# Side-chain replacements in a minibinder against a histidine phosphatase family protein

The target was a histidine phosphatase family protein from Alphaproteobacteria.

Target sequence: MMDKLLILMRHAKAVDRLEAEDDFQRGLTARGRVDSESAALAFKNAGLGVDLALVSPSWRTRQTYDLVGETLGASEVDDPMALYHASSEMLERAVLTAFQRVDRVIVVGHNPGIGGFAHALASRAGAARTLPPGYPTATAAAFSLTEKSFDTPKMVFTFNPKA

Starting binder: MKSLEEQLFDNLEMIFRNEGNLPEEHKNFPRQIREAKAGNLSESDIETLIDNIEEFAGAKGYFMEKLVQTVKDYRRYKRGEIS

Computed backbone of the complex, before any changes:
Amino acid sequence: MMDKLLILMRHAKAVDRLEAEDDFQRGLTARGRVDSESAALAFKNAGLGVDLALVSPSWRTRQTYDLVGETLGASEVDDPMALYHASSEMLERAVLTAFQRVDRVIVVGHNPGIGGFAHALASRAGAARTLPPGYPTATAAAFSLTEKSFDTPKMVFTFNPKA
Amino acid sequence: MKSLEEQLFDNLEMIFRNEGNLPEEHKNFPRQIREAKAGNLSESDIETLIDNIEEFAGAKGYFMEKLVQTVKDYRRYKRGEIS
């Protein structure tokens, strides 16, 4: 039985709300693009790859994925509106469904859902203190899981753009 | 006499005081604002706090104009555009 891989990434730094027509259309700043490129390099150096990306359809989450996705090599990208500001519980359900057909998944999403989910897994892995407080933009964490269960995760990677 | 930074944090605190039911993930905003006012957060942690407040405003729509305006003014202050 192969281990499952889950990468949980928050979108990178986005423009101020009033610089965009609405929240959905907020795009990345220049710093956000640089941080995304740094995350992509970190993924490459760690040898990480995924089969499926679950990406919130907002502009900033799509732009973040566009910058890391080639490195990760997903053959499929799902971006339903349900991922936009999804809760941790919604994200977990989406990942469990995805693990029925693929072994390696990245989620690109928003706080508090993405950071809450990552923190819950890190806590079960005994690694919560390795996550940056508040799960800043462009933060990513990866977990190895032994089945469709989130009970015994092992944290295998972190990226903090502010480190 | 209050600095502009103190006034901006006071405004954020007042906005959250009027919010009747914060989700568990956001119950820490008032404490984090108080820690920022006391000088107990790094600039990086304050940036993260402000980004998280802005993401909350985008998700809720409620008081969005007030929160977004306050976040914008704080960022302008940090960039030296207002004092």

None of these binders was made or assayed; all structures and binding effects are predictions.

## Glu19→Met, Ala38→Gly and Lys66→Met

The mutant combining Glu19→Met, Ala38→Gly and Lys66→Met was flagged for higher predicted affinity. None of these positions, one in each helix, made a lasting target contact before or after, but the binder shifted. Its Pro23 took over from His26 against target Pro112, its Tyr62 met target Asp22 and Phe24, and its Val68 left target Arg17 and Leu18. The benefit was probably indirect and could not be assigned to one replacement. All three entered the running best.

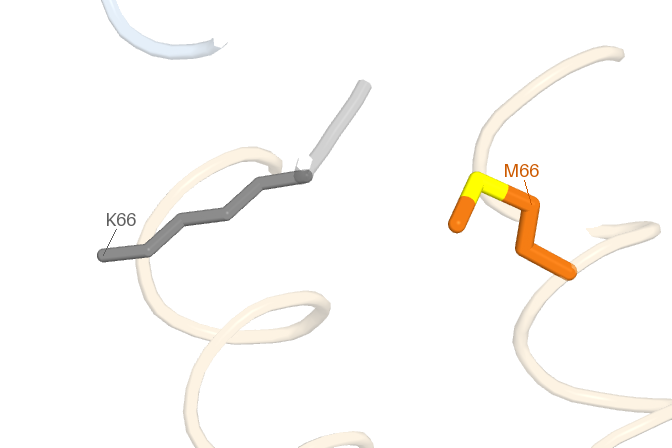
Lys66→Met, with the old binder laid onto the new pose, the old side chain gray and the new one orange; target residues, blue in close-ups, are too distant to appear. Only one of the repeated predictions is pictured each time, with dashes for its possible hydrogen bonds; a bond that most other predictions lack is treated as absent in the text.

## Ile33→Val

Honestly, the Ile33→Val mutant looked like a step backward for predicted binding. Neither side chain at this helix 2 position engaged the target, so the contacts offered no explanation. Isoleucine stayed.

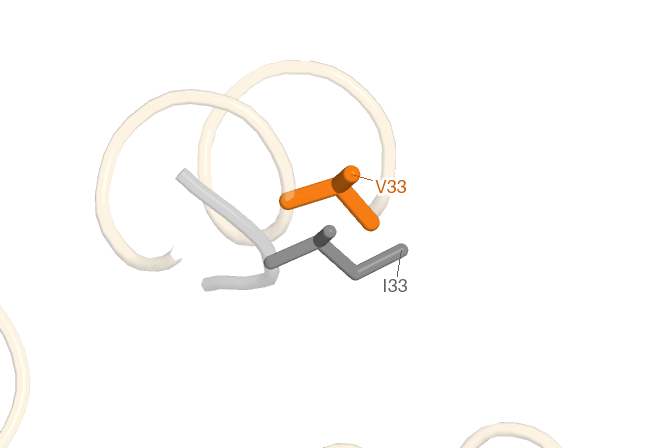
Ile33→Val, with no target residue close enough to draw.

## Gly58→Ala

For Gly58→Ala, the computed binding outlook was strongly positive. Glycine in helix 3 had only grazed target Asp23, whereas alanine rested against it. The pose shifted, and binder Arg17 gained a backbone hydrogen bond to target Ser87 and a salt bridge to Glu89, though it also approached the like-charged Arg93. Binder Glu54 escaped the negative charge of target Asp16, while Glu54 and Glu55 lost some packing.

Alanine adds a methyl group and favors a helix more than glycine does, so it may have both improved the fit and steadied helix 3. This mutant became the running best.

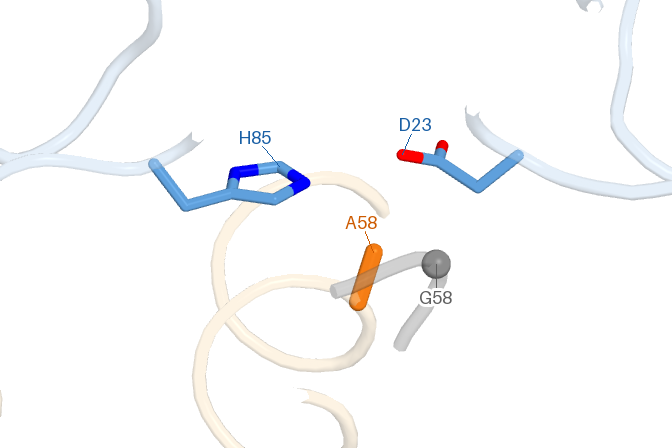
Gly58→Ala beside target Asp23 and His85.

## Met64→Ala

Met64→Ala was flagged for lower predicted affinity. This helix 3 position had no steady target partner in either form, but binder Arg17 lost its hold on target Ser87 and Met90, and binder Glu54 again neared target Asp16. Those indirect changes may have accounted for the decline. Methionine was retained.

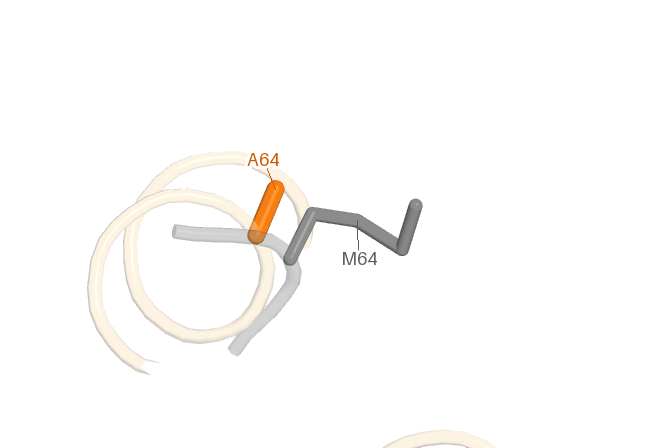
Met64→Ala, with no target residue in drawing range.

## Ser44→Thr, Glu47→Tyr and Phe56→Leu

Frankly, the Ser44→Thr, Glu47→Tyr and Phe56→Leu mutant looked like a setback for modelled binding. In helix 3, Glu47 had formed salt bridges with target Lys13, Arg31 and Lys162; neutral tyrosine offered only a hydrogen bond to Lys13. Thr44 merely brushed target Lys162, to which serine had hydrogen-bonded, although Leu56 sat against target Pro112 more fully than phenylalanine had. Lost polar contacts plausibly outweighed the added packing, and the set was dropped.

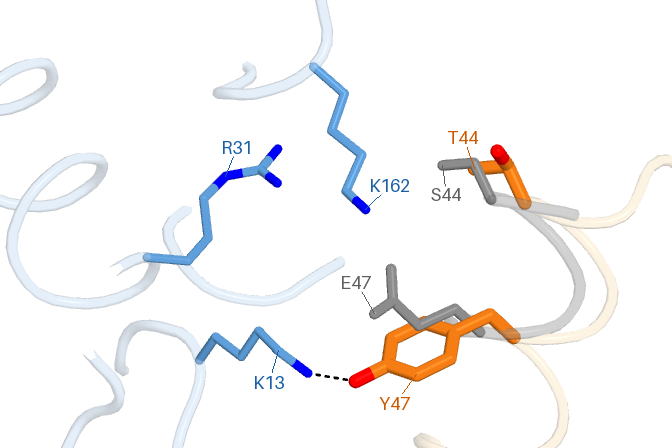
Glu47→Tyr and Ser44→Thr with target Lys13, Arg31 and Lys162.

## Phe63→Ser

The predicted binding outlook for Phe63→Ser was strongly negative. The ring of Phe63, in helix 3, had lain against target His85, and with serine the binder could not be placed reliably. A small polar side chain probably could not supply the same packing surface. Phenylalanine stayed.

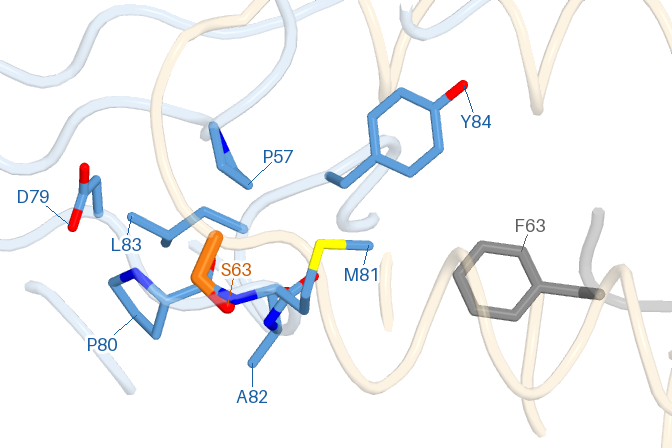
Phe63→Ser laid onto the earlier pose, near target Pro57 and the stretch from Asp79 to Tyr84.

## Asp51→Glu, Glu54→Ala and Ala58→Gly

Together, Asp51→Glu, Glu54→Ala and Ala58→Gly sent predicted affinity sharply down. Binder Asp51 had paired with target Lys13, Glu54 with target Arg26 and the backbone of target Arg17, and Ala58 had touched target Asp23. The mutant had no dependable pose and was discarded. Losing an acid and undoing the helpful alanine were both plausible causes, but their effects were not separated.

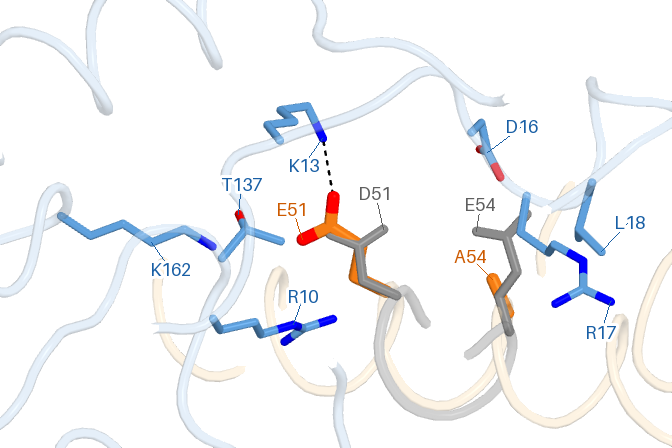
Glu54→Ala and Asp51→Glu among target residues including Lys13, Asp16 and Arg17.

## Pro30→Leu, Ala58→Gly and Met64→Ala

The Pro30→Leu, Ala58→Gly and Met64→Ala mutant honestly looked like a long step backward in the predictions. Of the original residues, only Ala58 had steadily touched the target, at Asp23, and no trustworthy complex emerged afterward. The return to glycine was a reasonable suspect, though the other replacements could have contributed. The running best was unchanged.

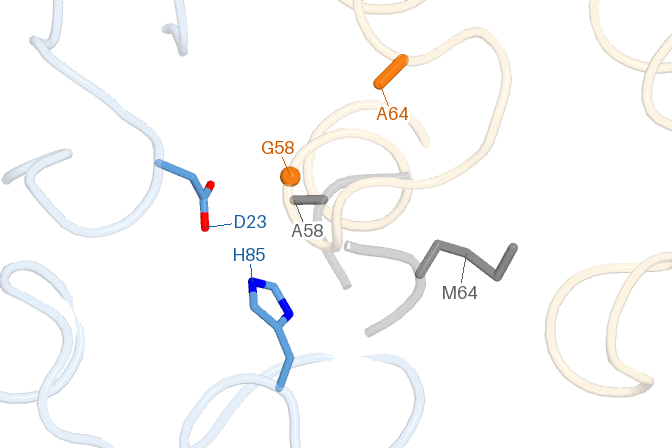
Ala58→Gly and Met64→Ala, shown with target Asp23 and His85.

## Pro30→Leu, Ala36→Val and Lys60→Gln

With Pro30→Leu, Ala36→Val and Lys60→Gln, the computed binding outlook was positive. None of these positions engaged the target before or after, and binder Glu47 lost its salt bridge to target Lys162, so the contacts did not explain the gain. Removing a proline might have relaxed helix 2, but that replacement was not tried alone. All three joined the running best.

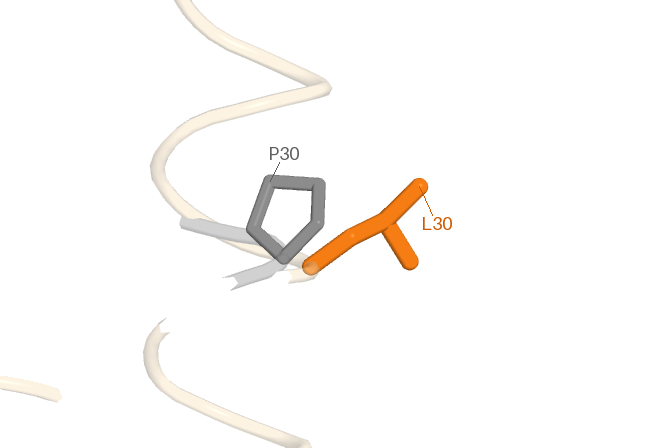
Pro30→Leu, with no target residue near enough to show.

## Ile33→Val on the updated binder

This time, Ile33→Val left predicted affinity about flat. The position still lacked a target partner. Elsewhere, binder Asn21 gained a hydrogen bond to target Ser88 while binder Glu47 lost its salt bridge to target Lys13, perhaps an even trade. Valine was not adopted.

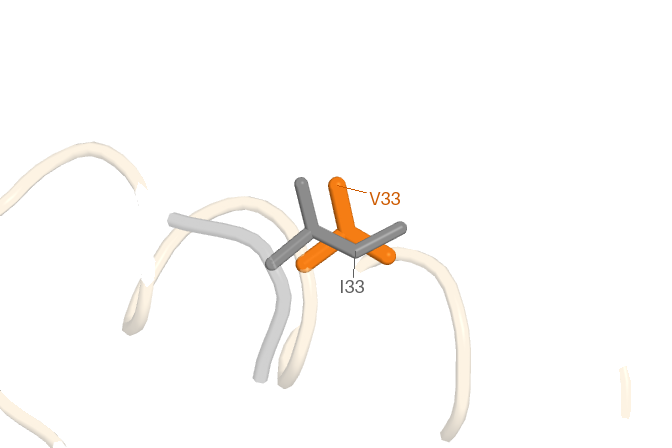
Ile33→Val, with the target too distant to draw.

## Arg17→His, Glu54→Ile and Glu55→Ser

Honestly, the Arg17→His, Glu54→Ile and Glu55→Ser mutant looked like a major loss of predicted binding. Binder Glu55 had formed salt bridges with target Arg10 and Arg60 and hydrogen bonds with His11, His110 and the Asn111 backbone. Binder Glu54 had paired with target Arg26, and binder Arg17 with target Glu89.

The mutant could not be positioned with confidence and was rejected. Removing neighboring acids from an arginine-rich site was probably costly, though no single replacement could be blamed.

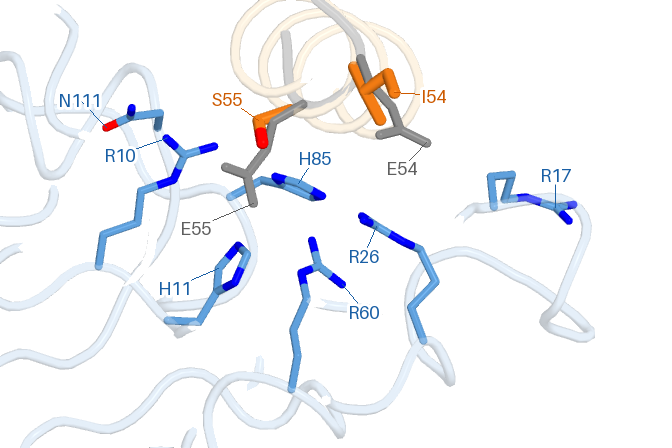
Glu55→Ser and Glu54→Ile laid onto the earlier pose, near target residues including Arg10, His11, Arg26 and Arg60.

## Arg31→Glu

The predicted binding outlook for Arg31→Glu in the binder was roughly neutral. Neither residue at this helix 2 position held a target contact, which may be why reversing the charge mattered little. Arginine stayed.

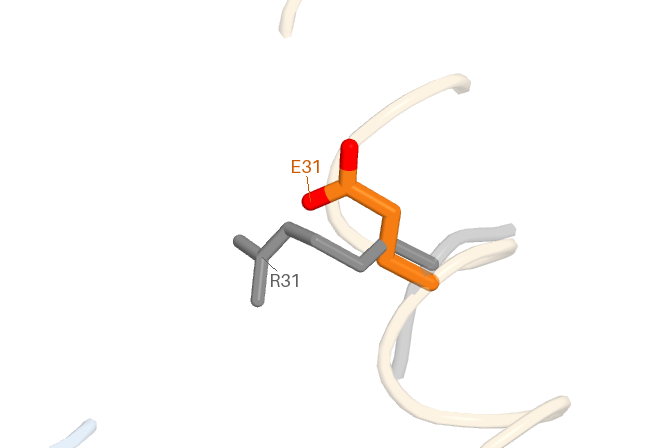
Binder Arg31→Glu, with no target residue in range.

## Phe16→Glu

Phe16→Glu was flagged for a fall in computed affinity. Neither side chain steadily touched the target, yet its helix 1 neighbors Arg17 and Asn18 lost packing against target Glu89 and Met90, respectively. Binder Glu54 also lost its hydrogen bond to the backbone of target Arg17. A charge in place of a hydrophobic ring may have disturbed how the helices sat, and it was not kept.

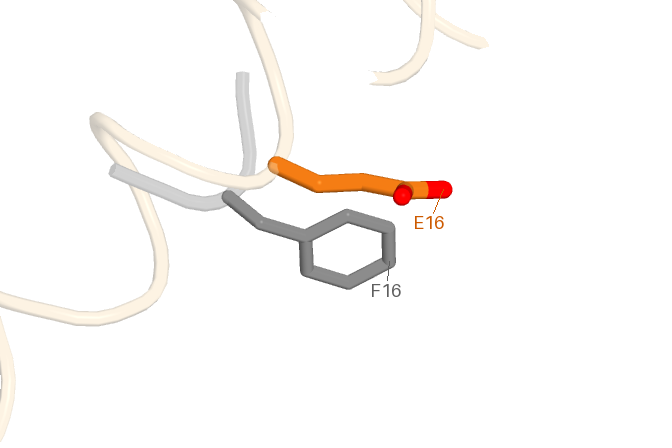
Phe16→Glu, with no target residue close enough to appear.

## Asn11→Tyr

In plain terms, the Asn11→Tyr mutant looked like a step back in predicted binding. This helix 1 position lacked a lasting target contact in either form. New contacts appeared elsewhere, including binder Phe29 against target Gly134, but binder Arg17 lost contacts with target Ser87, Met90 and Arg93. Those losses apparently counted for more, and asparagine remained.

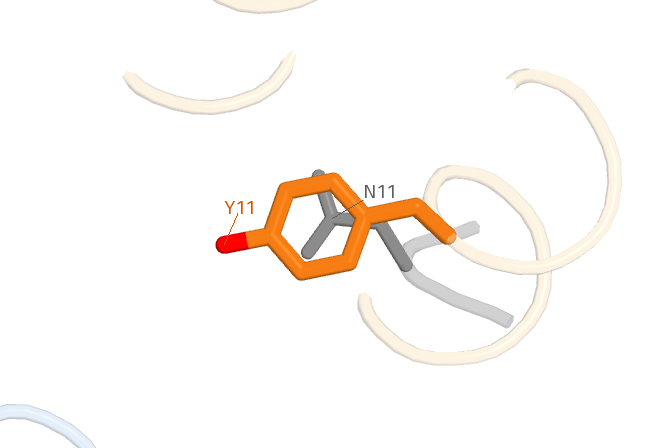
Asn11→Tyr, with the target beyond drawing distance.

## Asn18→Glu, Glu25→Arg and Glu55→Asp

For Asn18→Glu, Glu25→Arg and Glu55→Asp, the modelled binding outlook was negative. Asp55 kept the salt bridges to target Arg10 and Arg60 and added Arg26, but it lost His110 and Asn111 and lay near the like-charged target Asp23. Glu18 only skimmed target Ser87, whereas asparagine had bonded to its backbone and leaned on Met90. Position 25 still touched target Pro112, while binder Arg17 lost contacts.

Aspartate is one methylene shorter than glutamate, so reach may have mattered alongside charge, though the helix 1 losses clouded that reading. The set was dropped.

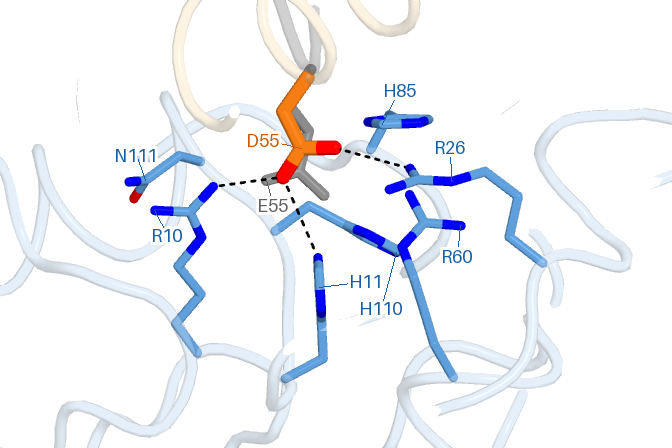
Glu55→Asp among target residues including Arg10, Arg26, Arg60, His110 and Asn111.

## Met64→Ala on the updated binder

On this background, Met64→Ala registered as about flat in predicted affinity and was not adopted. Again, neither residue engaged the target. The earlier penalty may therefore have depended on the surrounding sequence rather than on a fixed need for methionine.

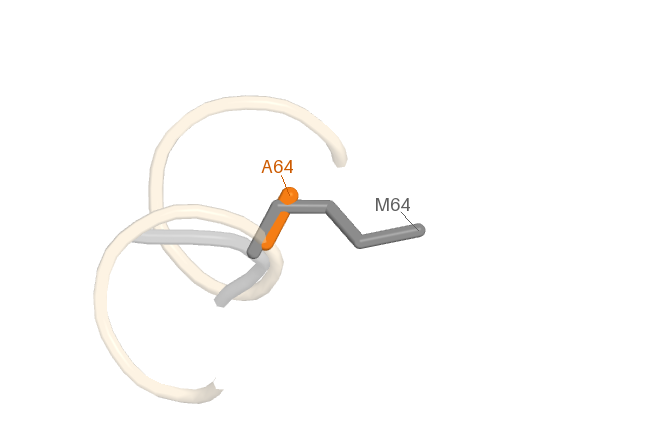
Met64→Ala, with no target residue near enough to draw.

## Glu25→Leu, Glu55→Arg and Phe56→Val

Honestly, the Glu25→Leu, Glu55→Arg and Phe56→Val mutant looked like a severe setback for predicted binding. Binder Glu25 had rested on target Pro112, Phe56 had grazed it, and Glu55 had paired with target Arg10 and Arg60. An arginine facing those positive charges would probably be repelled, but with simultaneous replacements and no reliable pose, that remained an inference. None was kept.

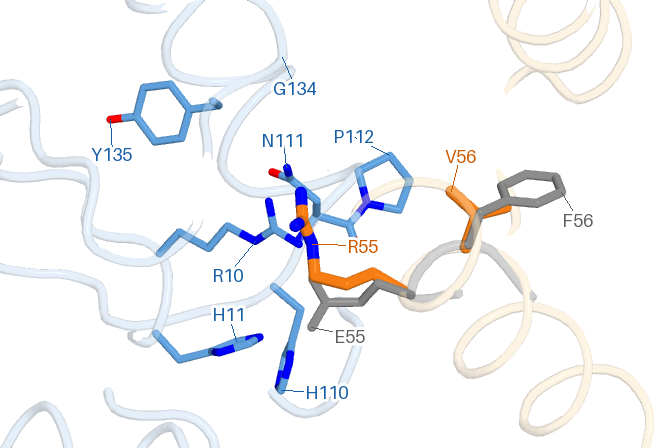
Glu55→Arg and Phe56→Val laid onto the earlier pose, near target residues including Arg10, His11, His110 and Pro112.

## The resulting binder

The overall best carried Glu19→Met, Pro30→Leu, Ala36→Val, Ala38→Gly, Gly58→Ala, Lys60→Gln and Lys66→Met. It was predicted to bind far better than the start, with a confidently modelled interface.

Final sequence: MKSLEEQLFDNLEMIFRNMGNLPEEHKNFLRQIREVKGGNLSESDIETLIDNIEEFAAAQGYFMEMLVQTVKDYRRYKRGEIS

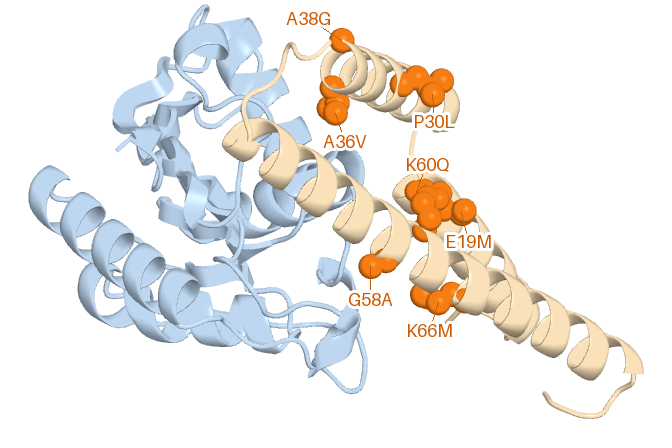
The whole final complex, with the target pale blue, the binder pale orange and the side chains that differ from the start as orange spheres.

## What the predictions favored

Helix 3 carried most of the interface, and the predictions favored acids facing the target's basic residues: Glu47 toward Lys13, Glu54 toward Arg26, and Glu55 toward Arg10, Arg60 and the nearby histidines. Binder Ser44, Thr48 and Asn52 added hydrogen bonds. Every mutant that neutralized, shortened or reversed one of those glutamates fared worse, though always alongside other replacements.

The clearest single-replacement evidence favored alanine over glycine at position 58, against target Asp23, and phenylalanine over serine at 63, against target His85. Binder Ala59 and Tyr62 extended that packing over target His85 and Tyr84, while Glu25 in helix 2 touched target Pro112.

In helix 1, the predictions favored keeping the long, basic Arg17 and the polar Asn18 seated on the target patch around Ser87, Glu89 and Met90. They disfavored glutamate at binder position 16 and tyrosine at 11, each of which loosened that patch without making a steady target contact itself.